# Fitting a nanobody to a phage tail assembly protein

A glycine with no side chain to cover its backbone sits just ahead of two leucines in a loop of our target, a phage tail assembly protein from Bacillales. The site also takes in strands bearing hydrophobic residues and helices rich in charged ones.

Target sequence: MKIEKQNAEEQTLNQNQEKEIVNEVLVQVGENETENKNPEIIIVPIKRPIDFDGTFLNEVKLDFTQMTGTQILKIDAELRAMGTGFDDLWNQTVILKLMSRASGLLEEDLKRLHGADYLEVAFRTRNFFIQW

Starting nanobody: QVQLVESGGGVVQPGRSLRLSCAASGFTVGFTAMGWYRQAPGKQRELVASIRRLGGGTNYADSVKGRFTISRDNSKNTMYLQMNSLKPEDTAVYYCAKLFGEGDDFAAYWGQGTQVTVSS

Predicted complex (target, then binder):
Amino acid sequence: MKIEKQNAEEQTLNQNQEKEIVNEVLVQVGENETENKNPEIIIVPIKRPIDFDGTFLNEVKLDFTQMTGTQILKIDAELRAMGTGFDDLWNQTVILKLMSRASGLLEEDLKRLHGADYLEVAFRTRNFFIQW
Amino acid sequence: QVQLVESGGGVVQPGRSLRLSCAASGFTVGFTAMGWYRQAPGKQRELVASIRRLGGGTNYADSVKGRFTISRDNSKNTMYLQMNSLKPEDTAVYYCAKLFGEGDDFAAYWGQGTQVTVSS
Repeated sequence: MKIEKQNAEEQTLNQNQEKEIVNEVLVQVGENETENKNPEIIIVPIKRPIDFDGTFLNEVKLDFTQMTGTQILKIDAELRAMGTGFDDLWNQTVILKLMSRASGLLEEDLKRLHGADYLEVAFRTRNFFIQW
Repeated sequence: QVQLVESGGGVVQPGRSLRLSCAASGFTVGFTAMGWYRQAPGKQRELVASIRRLGGGTNYADSVKGRFTISRDNSKNTMYLQMNSLKPEDTAVYYCAKLFGEGDDFAAYWGQGTQVTVSS
């Protein structure tokens, strides 16, 4: 169960609000509103949306919070089965597999992105690991 | 943050139906694979049904094929499991899950579960 174990940590979230804050209603996030402030989650806007049976993908959400060593080893195994390996974070096939797992999107669907959108997602993926 | 909240469990007689719901937040249900798992006391958690991203298909465990139907409503960002012709063997805690990619059964996120009890 990946619920944050939160009774103890909830205090850190609550410590805040008095700041009056603001009107509220409510804060943008501040309040109970959710705003993405987790550095392990990166939202990449897509400038040329792609169609998934009538629903348009107009952003890619990269979620690294569950990217464990197990996931890295599964990617390595896939690369070895292709006759290659997990060279480094500049290898575009490595980055494609990382961004596929972080976004939950299929590699084939990510390849449908306009090249500029693709490279932005790929660069954000690589930079996350370099700067961690 | 990703959250998955199941509802719709309960106690029912054999042969009856239940519909489970999984309300998702923090991601768009239609872009990723999702699934329903169940765990009976003393047993390992097992995949019951999965649904691929929009344009893909569904898959079912042999024990529920023909009786259970997985679906989603993208406008409500919710996944469902329609369970018909319930049997005592279906008694378990049912969990919805967000899956890694298409070819990986390992779930990335789990809900807290909802109890389904089928008793004669």

Every structure and binding outcome here is computed, and none is measured at the bench. Numbering is sequential along each chain, with no antibody scheme.

## Mutant 1: R53G + G103D

Should R53G + G103D be adopted, the target is predicted to be held far more tightly. In CDR2, R53 lies against target F52 and L106 and forms salt bridges with E108 and D109; glycine gives up nearly all of this. In CDR3, D103 turns an idle position into a partner for target Q71 and K74.

The binder shifts, and the backbones of its A33 and L54 now hydrogen-bond to target G104 and D109, respectively. Losing the arginine may allow a closer fit, though neither mutation is tested alone. This becomes the working design.

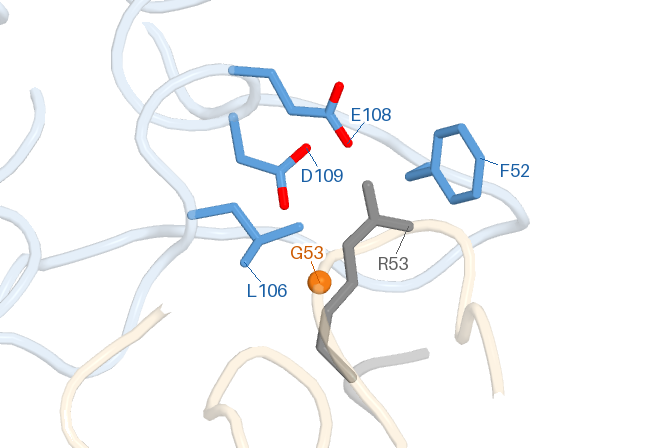
R53G, with the old side chain gray, the new residue orange, and target F52, L106, E108 and D109 blue. Each close-up shows one of several predicted models, with close polar atoms joined by dashes; the text follows the consensus of the predictions, so the two can differ.

## Mutant 2: F100L + E102G

If F100L + E102G is made, the binder is expected to bind worse. In CDR3, F100 spans target Q66, Q71 and R101, whereas leucine reaches only Q71. Glycine gives up E102's contact with target L106 and its hydrogen bonds to target S100 and the E107 backbone. Binder D103 also loses its partners, although neighbouring D104 picks up target K74 and R101.

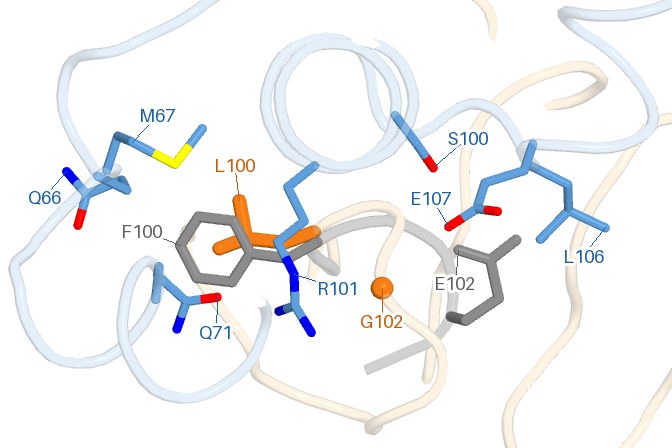
F100L + E102G among target Q66, Q71, S100, R101, L106 and E107.

## Mutant 3: G26P + G53A

For G26P + G53A, the computed verdict is a large loss. In CDR1, G26 makes a backbone hydrogen bond to target K61, while G53 in CDR2 just grazes target L106 and D109. The mutant cannot be placed reliably, so a need for glycine's flexibility or small size is only a guess.

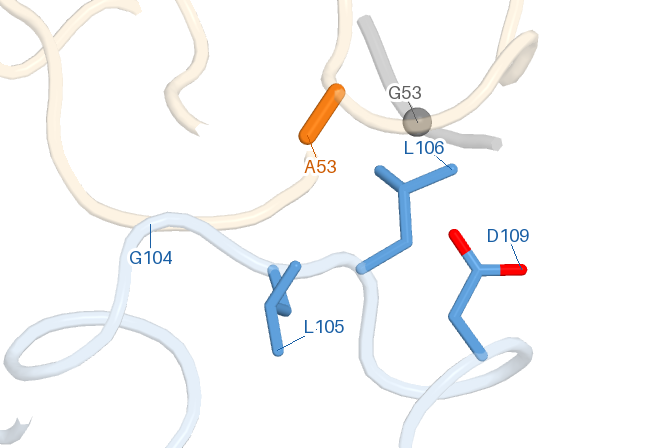
G53A beside target G104, L105, L106 and D109.

## Mutant 4: F31P + L99Y

The binder takes F31P + L99Y, and the predicted outcome is a steep decline. F31 in CDR1 rests on target T55, F56, L57 and L105; L99 in CDR3 hardly reaches target G104. No dependable complex emerges. Proline might distort CDR1, or tyrosine might crowd the target loop.

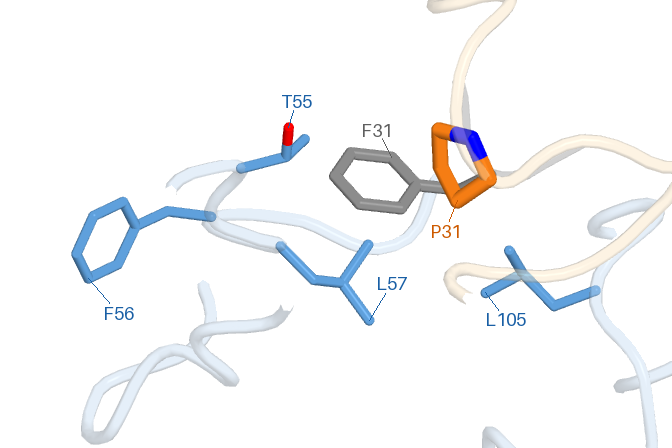
F31P laid onto the earlier design's pose, with target T55, F56, L57 and L105.

## Mutant 5: G53Y + F100L

Should G53Y + F100L be adopted, the modelled hold on the target becomes far weaker. The binding geometry is uncertain, but the pair puts a ring where glycine skims target L106 and D109, and removes the ring lying against target Q66, Q71 and R101. Either could be costly.

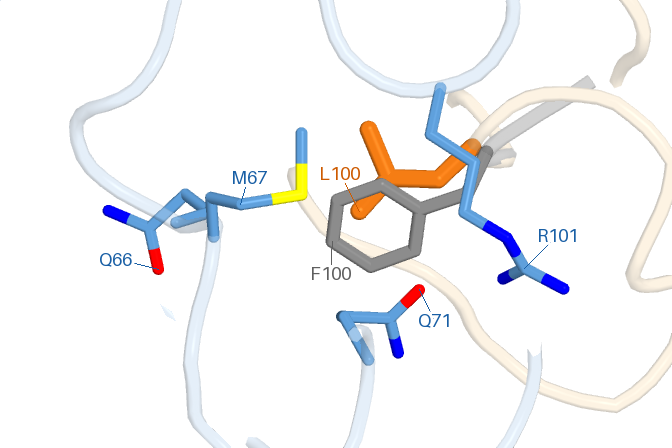
F100L with target Q66, M67, Q71 and R101.

## Mutant 6: F31Y + G53R

If F31Y + G53R is made, predicted binding is far worse. Tyrosine adds a hydroxyl to the ring that meets target L57 and L105, and arginine returns to CDR2. Undoing part of mutant 1 may prevent the shifted fit, but there are no trustworthy new contacts to check that against.

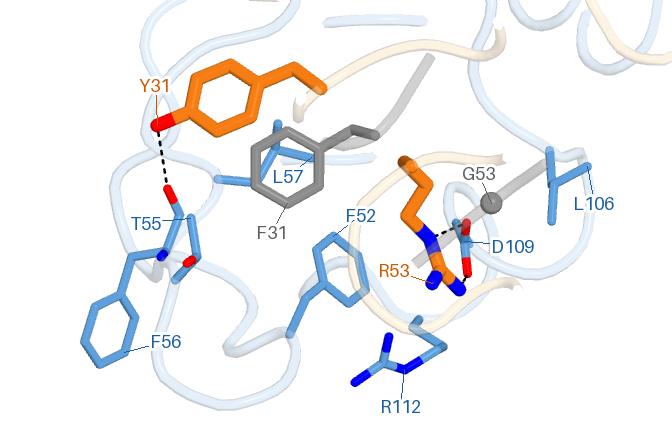
F31Y + G53R with target F52, F56, L57, L106, D109 and R112.

## Mutant 7: G57R + E102D

For G57R + E102D, the computed verdict is a gain. G57 in CDR2 has no lasting contact, whereas arginine forms a salt bridge with target E108. The shorter D102 drops the hydrogen bond to target S100 but keeps L106 and the E107 backbone, still close to E107's negative charge. The new ion pair is a plausible cause, though it is not isolated. Both mutations join the working design.

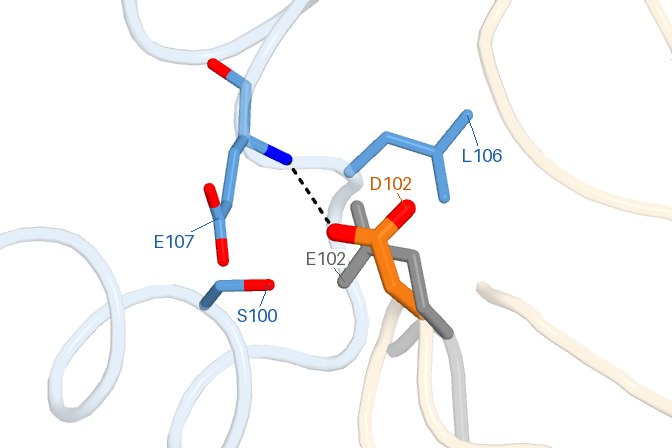
E102D beside target S100, L106 and E107.

## Mutant 8: F31V + T32P

The binder takes F31V + T32P, and predicted binding is about unchanged. Valine keeps target L57 and L105, trading T55 and F56 for F52, and proline sits on target G104 as threonine does. Binder L54 gains target L105, while binder N74 loses a hydrogen bond to target T55. The exchanges seem to cancel, and neither mutation is kept.

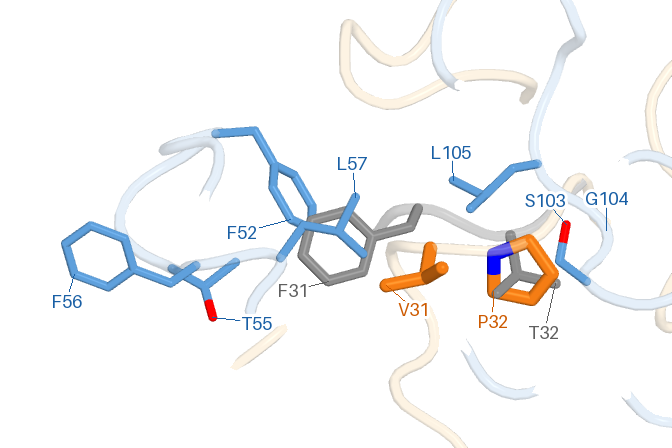
F31V + T32P with target F52, T55, F56, L57, G104 and L105.

## Mutant 9: F100L + D102L

Should F100L + D102L be adopted, the target is expected to be held far more weakly. CDR3 loses both its ring against target Q66, Q71 and R101 and its hydrogen-bonding group at the target's E107 backbone. That may unseat the loop, but the mutant finds no convincing position to confirm it.

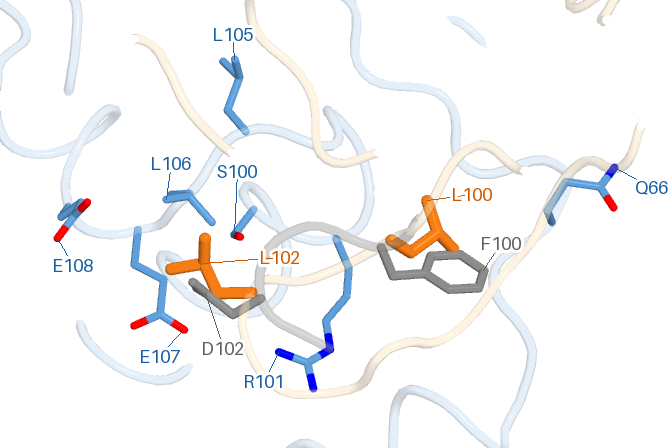
F100L + D102L laid onto the earlier design's pose, with target Q66, R101, L106 and E107.

## Mutant 10: F100E + A108N

If F100E + A108N is made, modelled binding is far worse. E100 keeps target Q71 and forms a salt bridge with R101, but leaves Q66. N108 in CDR3 touches target Q66 as alanine does. The binder shifts, separating its T32 from target G104 and its D105 from target K74, and loosening its Y109 against target D63. An ion pair apparently cannot pay for this disturbance.

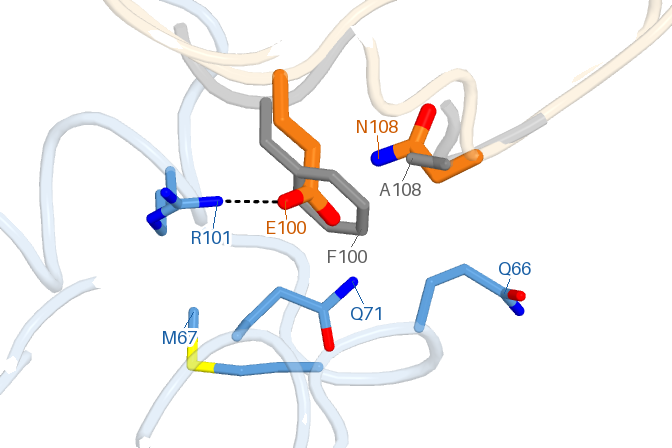
F100E + A108N with target Q66, M67, Q71 and R101.

## Mutant 11: G53S + L54V

For G53S + L54V, the computed verdict is a large loss. L54 in CDR2 lies against target F52 and D109, with its backbone bonded to D109. A side chain at binder position 53 and a shorter, branched neighbour could upset that arrangement, though the mutant's placement is too uncertain to tell.

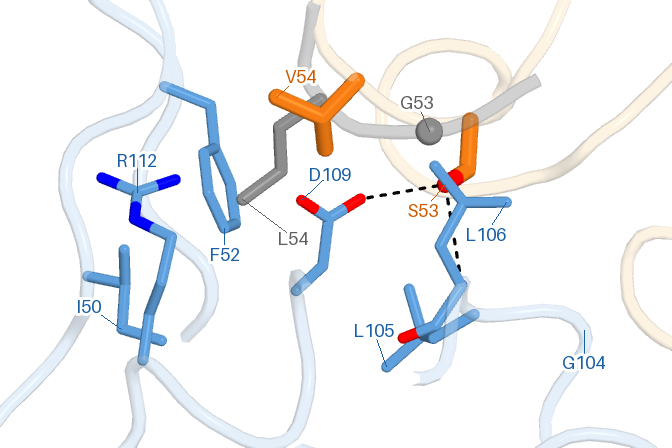
G53S + L54V near target I50, F52, L106, D109 and R112.

## Mutant 12: L54I + F100D

The binder takes L54I + F100D, and the predicted outcome is a sharp decline. Isoleucine preserves leucine's contacts. D100 hydrogen-bonds to target Q71 and touches R101 but misses Q66. The binder moves: its F31 leaves target L105, its D105 leaves target K74, and its F106 slides from target T70 to Q71. Suspicion falls on the missing ring, without clearing isoleucine.

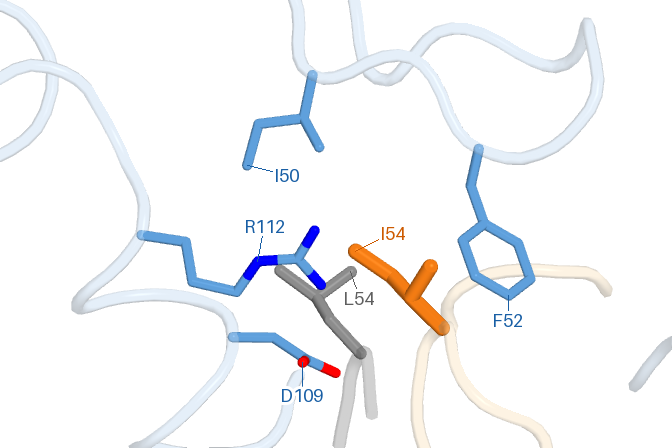
L54I among target I50, F52, D109 and R112.

## Mutant 13: G26Y + D103Q

Should G26Y + D103Q be adopted, the target is predicted to be held more weakly. Y26 retains the backbone bond to target K61. Neutral Q103 merely leans on target K74, without aspartate's salt bridge or its hydrogen bond to target Q71. Those losses seem the likelier explanation.

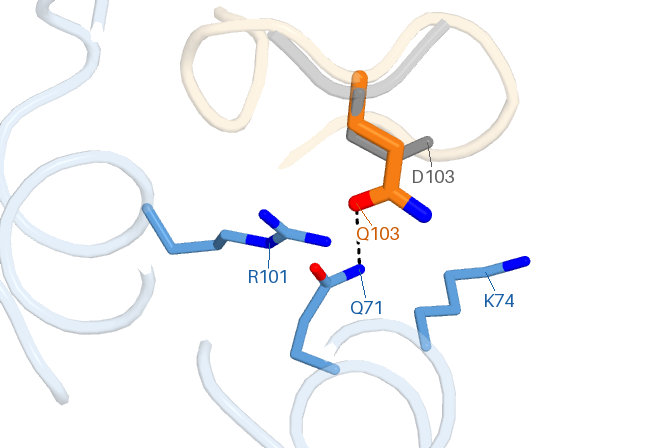
D103Q facing target Q71, K74 and R101.

## Mutant 14: G55L + A108L

If G55L + A108L is made, the binder is expected to bind far worse. L55 in CDR2 settles against target F52, which glycine only brushes, and L108 keeps target Q66. Binder D105 loses its salt bridge to target K74, but the contacts do not readily explain so large a drop.

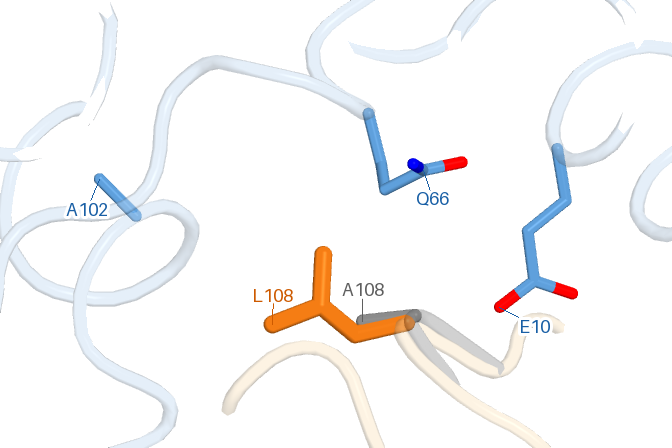
A108L, with the old binder laid onto the new pose, near target E10, Q66 and A102.

## Mutant 15: F31Y + A33S

For F31Y + A33S, the computed verdict is a gain. Y31 keeps target F56, L57 and L105 while giving up T55. S33 in CDR1 retains the backbone-to-backbone bond with target G104 and adds a side-chain hydrogen bond to that same backbone. The added bond may explain the gain, though tyrosine could contribute. Its acceptance here also points to G53R as the trouble in mutant 6. Both F31Y and A33S are kept.

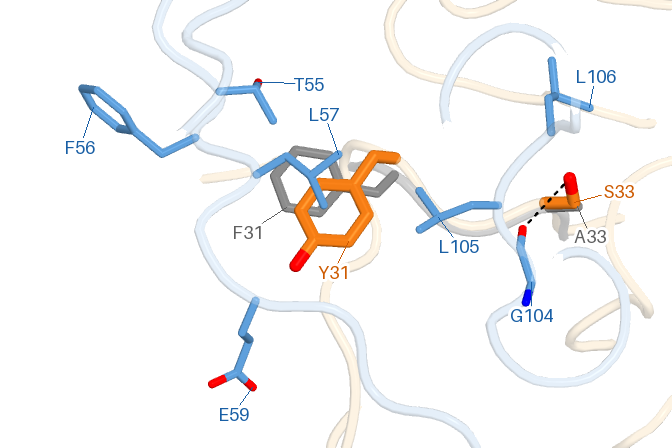
F31Y + A33S with target T55, F56, L57, G104 and L105.

## The final design

Mutant 15 is the best overall, predicted to bind far better than the start. It carries F31Y + A33S + R53G + G57R + E102D + G103D.

Final sequence: QVQLVESGGGVVQPGRSLRLSCAASGFTVGYTSMGWYRQAPGKQRELVASIRGLGGRTNYADSVKGRFTISRDNSKNTMYLQMNSLKPEDTAVYYCAKLFGDDDDFAAYWGQGTQVTVSS

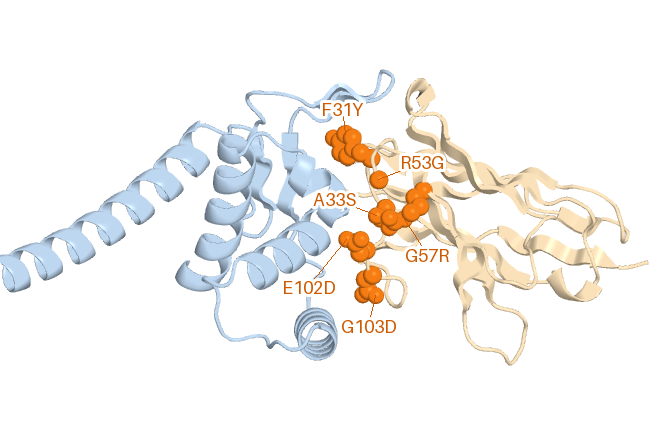
The whole final complex, with the target pale blue, the binder pale orange, and side chains that differ from the start as orange spheres.

## What this target wants

In CDR1, the predictions favor a hydrophobic side chain at position 31 against target L57 and L105, not necessarily aromatic, and a small hydroxyl at 33 for the backbone of target G104. In CDR2, they favor glycine at 53, leucine at 54 against target F52, and arginine at 57 opposite target E108.

In CDR3, they favor phenylalanine at 100 across target Q66, Q71 and R101, a hydrogen-bonding acid at 102 for the target's E107 backbone, and acids at 103 and 105 facing target K74. Binder Y109, never varied, bonds to target D63 and T65.

They disfavor enlarging binder G53, replacing F100 with leucine or an acid, and removing the acid at 102 or 103. Proline at 31 and extra bulk at 55 or 108 also look risky. Every mutation here has a partner, so each single-position preference remains an inference.